Stepwise mutation of a nanobody against an integron gene cassette protein

The target is an integron gene cassette protein from Alphaproteobacteria: MADYYTHFSCLLDVGAPEIAARAVDLYLHLQDEDQESAEPQWHGFDVSRINEPGRSLLWIHSEDSGDVENVVAFVLRCAEEFDLTGLWGFTYSHSCSRPRIDAFGGGAQVLDLGARKSIGWMDAAHWLQAALQGIDPDE

The starting nanobody, numbered sequentially rather than by an antibody scheme: QVQLVESGGALVQPGGSLRLSCAASGFTSPYYLLRWYRQAPGKEREWVAGMFVHSGRTSYEDSVKGRFTISRDDARNTVYLQMNSLKPEDTAVYYCNVNSQYSYWGQGTQVTVSS

Predicted starting complex, target first:
């Protein structure tokens, strides 16, 4: 049997400790609503505060296999709720418990928090395919 | 200071039952997500069951649905995992996790299902 994984561990600075507390409360509320939803959306990631002096940081990670699109949705929801601005992004990996063909890779996402949208992504498989075909993979 | 203490792990025969407890203290947040995870030898930790304490809503991983029940004792600040119809594949160290403002883990309790 093969298990497939998506993993990530990243930090989002929400600007103030009281905003970080509100963001975790939002995450927990969304998780609670999902348990009654026909179309759950807020699964595949974990959110908590960093227990450190710089107390405005959220730790967003996959304790189990994760869902990159749901992280993006949550961060954009935070940007709207708390009026966040600036660029933010994270990297993630794909892997497998067995050496399956095409099961290993990953990428990155970049968001414009002020514009409330994803503005860029990279995918290791797309990059490699372009390079092997003689196309500039950074276009 | 938040502390989690699991108990109730034991050796049990297939088809048997166990109840695990997770005693939680030191929380200041009104919102908790209480979860049980398990880790079998040579495998990654996997989610088993969860309860959102404020609403009482529960959820279960497919392989345990109908056999395991998560519940709470309001007076004792303790969460339980009732495990029925135990199978050898349920053998693992079981961990309690609390996600409030921060994420906290217990030390684990060993469940062994073997004849």
């Amino acid at each position: 049997m093969a298990d497939y994984y998506t993993h990530f561990s990243c930090l989002l600075d929400v600007g103030a400790p009281e905003i970080a507390a509100r963001a975790v409360d939002l995450y927990l509320h969304l998780q609670d609503e999902d348990q009654e939803s026909a179309e759950p959306q807020w699964h595949g990631f974990d959110v908590s505060r960093i227990n450190e002096p710089g107390r405005s940081l959220l730790w967003i990670h996959s304790e189990d296999s994760g869902d990159v699109e749901n992280v993006v949705a949550f961060v954009l929801r935070c940007a709207e709720e708390f009026d966040l601005t600036g660029l933010w992004g994270f990297t993630y990996s794909h892997s497998c418990s067995r050496p399956r063909i095409d099961a290993f890779g990953g990428g990155a996402q970049v968001l414009d928090l002020g514009a409330r949208k994803s503005i860029g992504w990279m995918d290791a498989a797309h990059w490699l395919q372009a390079a092997l075909q003689g196309i500039d993979p950074d276009e | 200071q938040v502390q989690l203490v699991e108990s109730g792990g034991a050796l049990v025969q297939p088809g048997g039952s166990l109840r695990l407890s997770c005693a939680a203290s030191g929380f200041t947040s009104p919102y908790y997500l209480l979860r049980w995870y398990r880790q079998a030898p040579g495998k990654e930790r996997e989610w088993v069951a969860g309860m959102f304490v404020h609403s009482g809503r529960t959820s279960y991983e497919d392989s345990v649905k109908g056999r395991f029940t998560i519940s709470r004792d309001d007076a004792r600040n303790t969460v339980y995992l009732q495990m029925n119809s135990l199978k050898p594949e349920d053998t693992a160290v079981y961990y309690c996790n609390v996600n409030s403002q921060y994420s906290y883990w217990g030390q684990g309790t060993q469940v062994t299902v073997s004849s």

All structures and changes in binding described here are computed predictions, and none has been checked by measurement.

Step 1 makes Y31->R/L33->K in CDR1, and the modelled interface improves. Y31 rested on the target's D25, whereas R31 lies against L28 and H29 further along that helix. L33 only grazed the target, but K33 hydrogen-bonds to its Y27 and Q31, leans on L28 and forms a salt bridge with D46. A long, positive side chain seems to suit these polar and acidic partners, though neither mutation is tested alone. Both are carried forward.

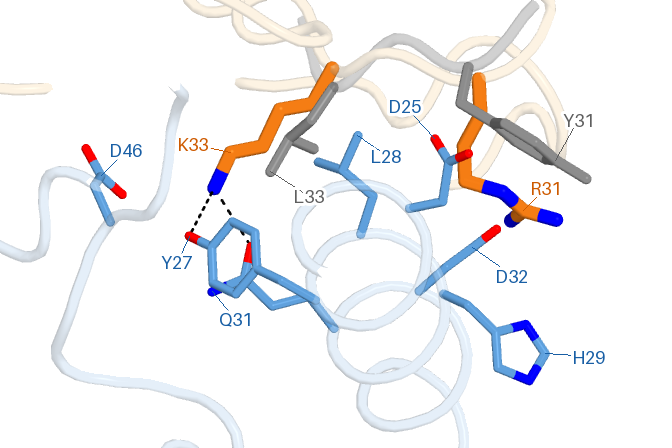
Y31->R/L33->K near target D25, Y27, L28, H29, Q31 and D46, with old side chains gray, new ones orange and target residues blue. Only one of the repeated predictions is pictured each time, with dashes for its possible hydrogen bonds; the text follows the consensus of the predictions, so the two can differ.

With R57->K/Y102->T in step 2, the modelled interface deteriorates sharply. In the best design so far, R57 of CDR2 pairs with the target's D32 and E36, while Y102 of CDR3 covers target R49, I50 and N51. Lysine keeps the charge but offers fewer hydrogen bonds, and threonine cannot span what a ring does. Either could matter, but the variant cannot be placed reliably and is dropped.

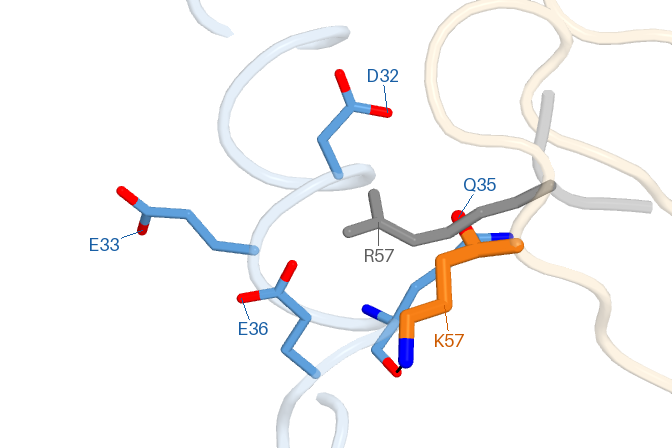
R57->K beside target D32, E33, Q35 and E36.

Step 3 tries K33->W/Y102->H, and the modelled interface deteriorates badly. No dependable pose emerges, so only the old contacts offer clues. Tryptophan removes the charge facing the target's D46 and adds bulk near its Y27 and Q31, while histidine offers a smaller ring to target R49, I50 and N51.

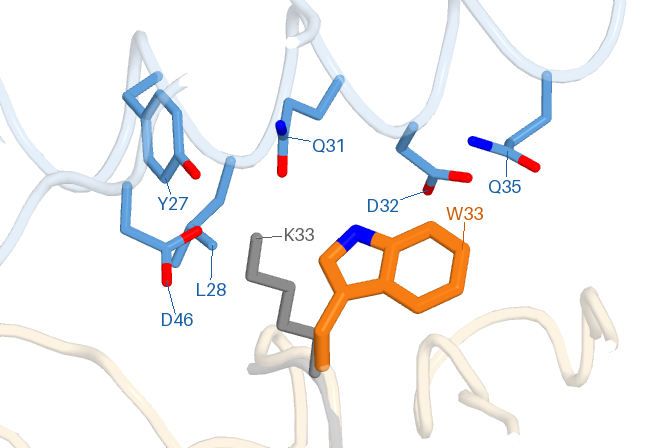
K33->W laid onto the earlier design's pose, near target Y27, L28, Q31 and D46.

Step 4 brings H54->P/S103->N, which improves the modelled interface. Neither new residue makes much contact: P54 brushes the target's D32, and N103 its S48, W59 and H61. Elsewhere, binder R31 gains a salt bridge to target D32 and binder K33 one to target E63, while the binder's S55 and R57 give up hydrogen bonds to D32. Proline may stiffen CDR2 and favor this exchange of partners, although its share cannot be separated from asparagine's. This becomes the best design so far.

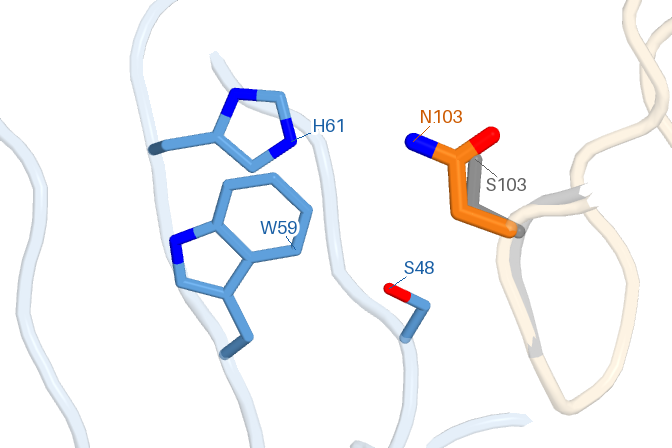
S103->N beside target S48, W59 and H61.

After R57->N/N103->K in step 5, the modelled interface deteriorates greatly. Binder R57 by now lies along the target's Q35 and hydrogen-bonds to its backbone, which asparagine may be too short to reach. Lysine adds length and charge at a position that made only light contact. With no trustworthy pose, the cause stays open.

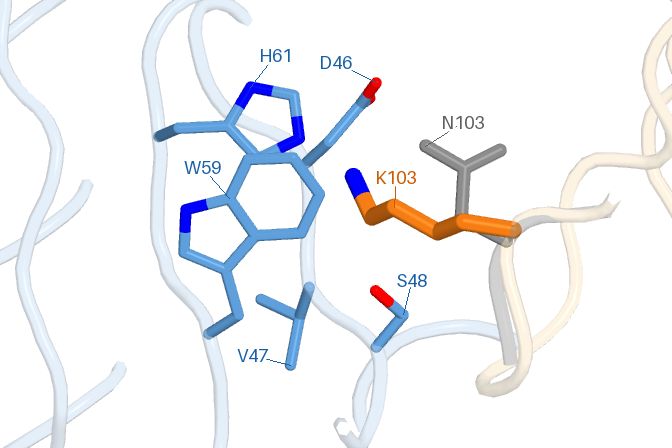
N103->K laid onto the earlier design's pose, near target D46, S48, W59 and H61.

Step 6 is S29->A/R57->T, and the modelled interface deteriorates steeply. The binder shifts on the target, and neither new residue finds a steady partner. The salt bridges from binder R31 to target D32 and from binder K33 to target E63 also go. S29 had only skimmed the target's L28, so losing arginine's hold on target Q35 is the likelier cause.

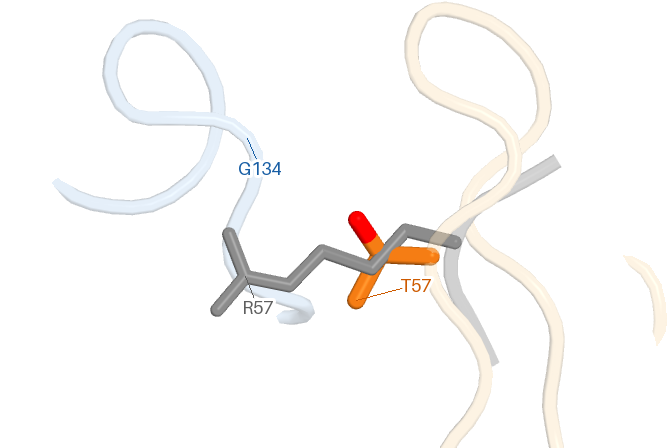
R57->T with target G134, the old binder laid onto the new pose.

In step 7, P54->H/N99->K makes the modelled interface deteriorate severely. Position 54 still just brushes the target's D32. K99 keeps asparagine's hydrogen bond to the backbone of target V47 and adds contacts with L28 and S48 and a salt bridge to D46. However, binder K33 loses its hydrogen bond to target Y27, and binder R31 leaves D32. The new contacts may come at the expense of more useful ones.

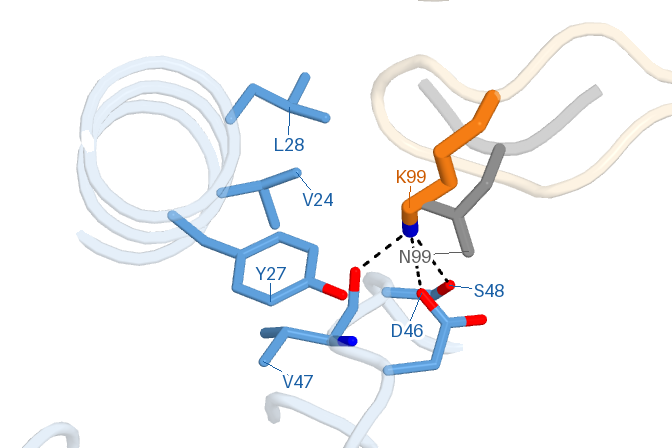
N99->K among target Y27, L28, D46, V47 and S48.

Step 8 combines N99->K/S100->K, and again the modelled interface deteriorates sharply. K99 makes the same contacts as before, while K100, like the serine, hardly meets the target. The same bonds to target Y27 and D32 disappear, this time with binder P54 in place. That casts suspicion on K99: the target's D46 already pairs with binder K33 and R35, and another positive charge may crowd them.

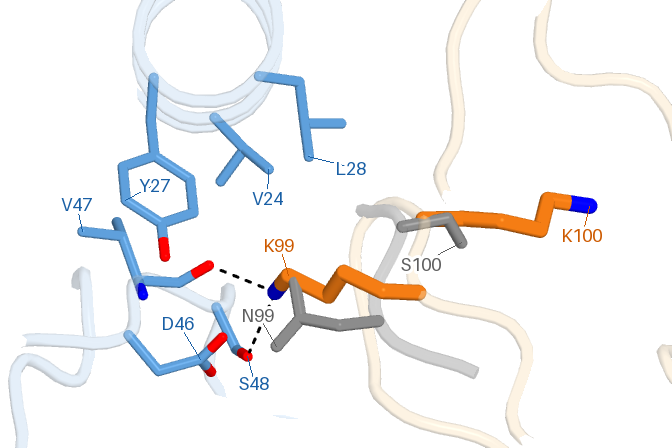
N99->K/S100->K near target V24, L28, D46, V47 and S48.

N99->R/Y102->F follows in step 9, with a large deterioration of the modelled interface. F102 still covers the target's R49 and I50 and also reaches N51, so the ring's packing survives. R99 bridges to target D46 as lysine did, and once more binder K33 loses its bond to target Y27, while binder R31 moves from target D32 to D25. This too fits an excess of positive charge around D46.

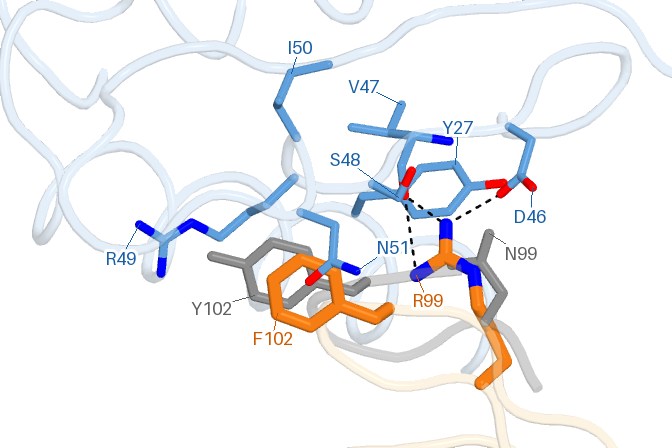
N99->R/Y102->F along target D46 through N51.

Under S29->N/P54->Y, step 10, the modelled interface deteriorates. Position 29 trades a faint contact with the target's L28 for one with D25, and Y54 finds no steady partner for its ring. Binder S55 regains its hydrogen bond to target D32, while both salt bridges gained in step 4 vanish. That reversal is consistent with proline acting through the shape of the loop.

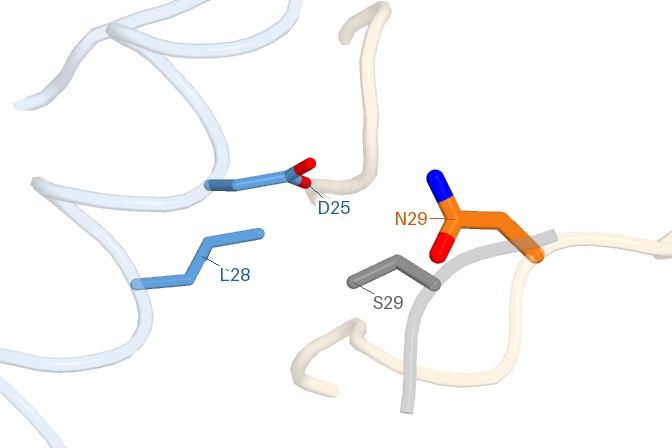
S29->N beside target D25 and L28.

Step 11 introduces K33->R/F52->H, and the modelled interface deteriorates. R33 preserves lysine's hydrogen bonds and salt bridges but no longer sits closely against the target's Y27 and Q31. H52 keeps phenylalanine's contacts with target Q31, D32 and Q35 but loses L28, and binder R31 parts from D32. Matching the polar bonds at position 33 is apparently not enough when the surrounding fit loosens.

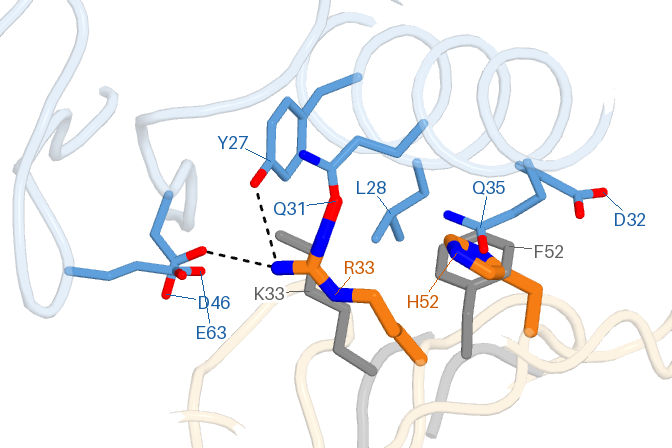
K33->R/F52->H with target Y27, L28, Q31, D32, Q35, D46 and E63.

With R35->G/Y102->M in step 12, the modelled interface deteriorates drastically. Glycine removes the binder side chain that formed salt bridges with the target's D46 and E63, and may also loosen the nanobody's own strand. Methionine replaces the flat ring on target R49 and I50 with a flexible chain. Both losses are plausible causes, but the pose is too uncertain to tell.

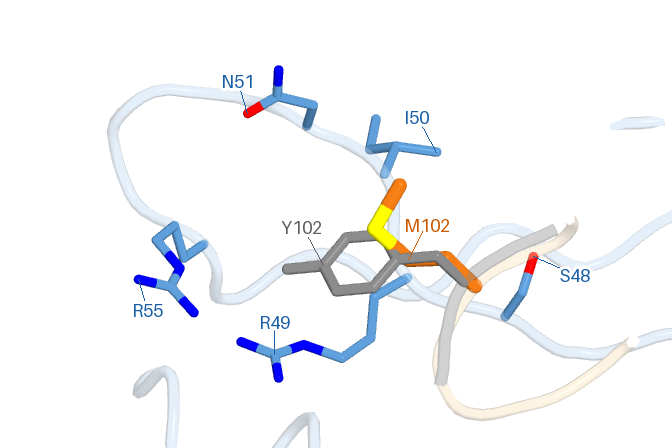
Y102->M laid onto the earlier design's pose, near target R49, I50 and N51.

Step 13 tests R31->V/N103->H, and the modelled interface deteriorates by a wide margin. Valine is short and uncharged, so it cannot replace arginine's salt bridge to the target's D32. Histidine puts a ring where asparagine lightly met target S48, W59 and H61. The variant has no convincing placement from which to read new contacts.

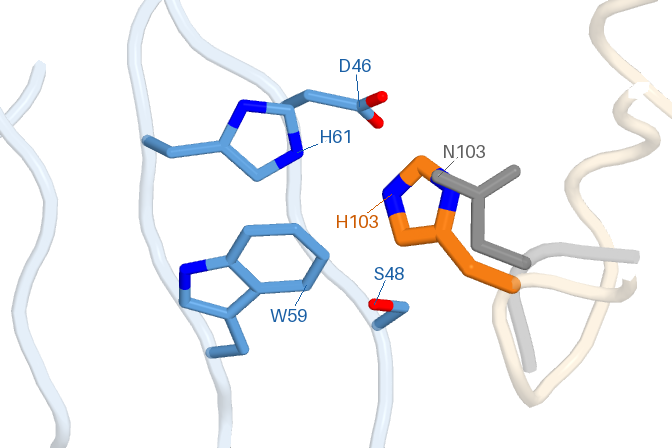
N103->H near target D46, S48, W59 and H61.

Step 14, F52->Y/N99->V, sees the modelled interface deteriorate. Y52 gains a hydrogen bond to the target's Q31 but comes off L28. V99 gives up the hydrogen bond to the backbone of target V47 and makes only glancing contacts in return. Binder R31 again swaps target D32 for D25, and the added hydroxyl does not appear to cover these losses.

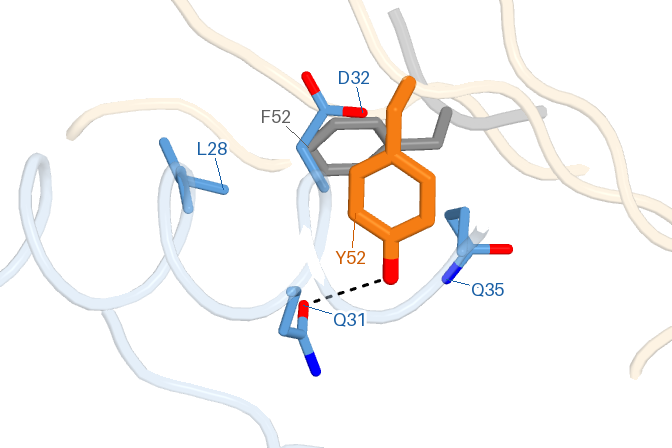
F52->Y against target L28, Q31, D32 and Q35.

Step 15 makes F52->R/Q101->Y, and the modelled interface deteriorates heavily, leaving no reliable pose. Binder Q101 fitted against the target's A21 and V24, hydrogen-bonded to D25 and the A21 backbone, and paired its main chain with that of target R49. A rigid ring is unlikely to reproduce that arrangement. Arginine at 52 meanwhile removes an aromatic face from the target's helix.

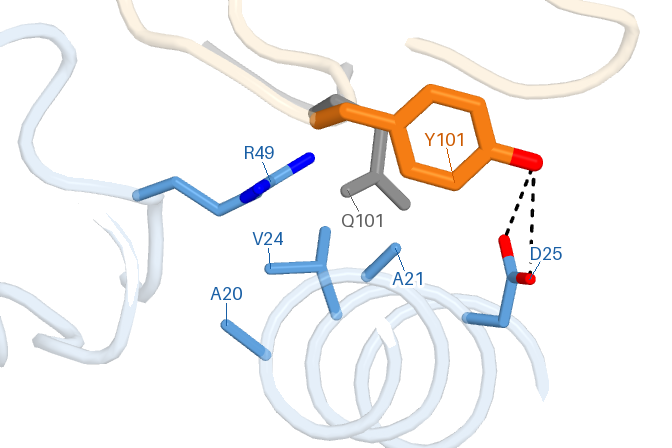
Q101->Y among target A20, A21, V24, D25 and R49.

With N99->L/S100->A in step 16, the modelled interface improves. L99 gives up the hydrogen bond to the target's V47 and rests against D46 instead. A100 keeps serine's light contacts, and binder Y102 regains target N51. Leucine may fill space that the shorter valine could not, without the charge of lysine or arginine, though alanine may also help beside the target's nonpolar V24 and L28. The bonds to target Y27 and D32 survive, and both mutations join the best design so far.

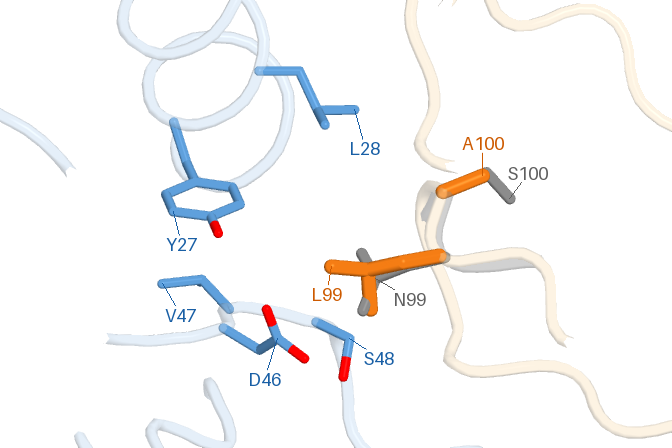
N99->L/S100->A near target Y27, L28, D46, V47 and S48.

Step 17 applies F52->T/Q101->W, and the modelled interface deteriorates strongly. Threonine offers much less surface than phenylalanine to the target's Q31, D32 and Q35. Tryptophan, like tyrosine earlier, lacks the slender amide that served target A21 and D25. No credible pose is available to apportion the effect, and the pair is discarded.

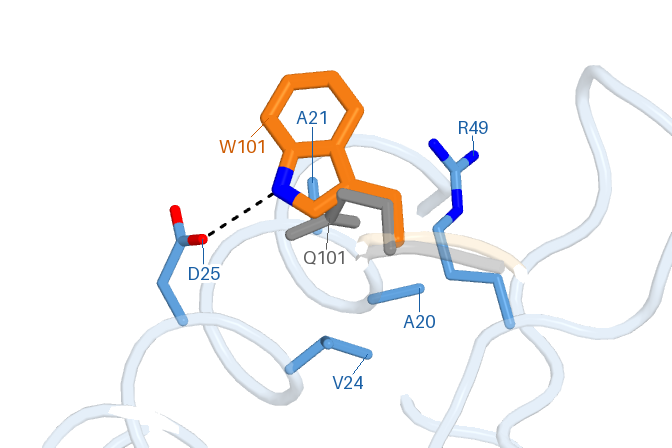
Q101->W among target A20, A21, V24, D25 and R49.

The best design overall comes from step 16 and carries Y31->R/L33->K/H54->P/N99->L/S100->A/S103->N. Its modelled interface is confidently predicted and greatly improved over the start.

Its sequence is: QVQLVESGGALVQPGGSLRLSCAASGFTSPRYKLRWYRQAPGKEREWVAGMFVPSGRTSYEDSVKGRFTISRDDARNTVYLQMNSLKPEDTAVYYCNVLAQYNYWGQGTQVTVSS

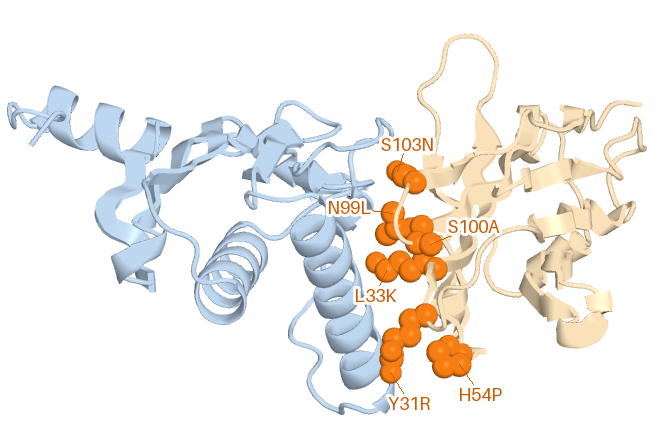
The whole final complex, with the target pale blue, the binder pale orange and side chains that differ from the start as orange spheres.

The predictions favor a binder that meets this target's acidic residues with well-placed positive charges: R31 for target D32, and K33 and R35 for target D46, with the lysine also bonding to target Y27 and Q31. Along the helix, they favor phenylalanine at binder position 52 against target Q31, D32 and Q35, and a long arginine at 57 reaching the Q35 backbone. In CDR3, glutamine at 101 supplies hydrogen bonds to target A21, D25 and R49, and an aromatic ring at 102 covers target R49 through N51. Leucine at 99 with alanine at 100 is favored as a pair, as is proline at 54 with asparagine at 103.

The predictions disfavor another positive charge at binder position 99, bulky rings at 33 or 101, and shorter replacements for the arginines at 31, 35 and 57, although each verdict rests on paired mutations. They also argue against judging a mutation only by the contacts it adds. After step 4, every unsuccessful variant with a readable pose loses the salt bridge from binder R31 to target D32, so a new side chain looks most promising when its neighbors keep their partners.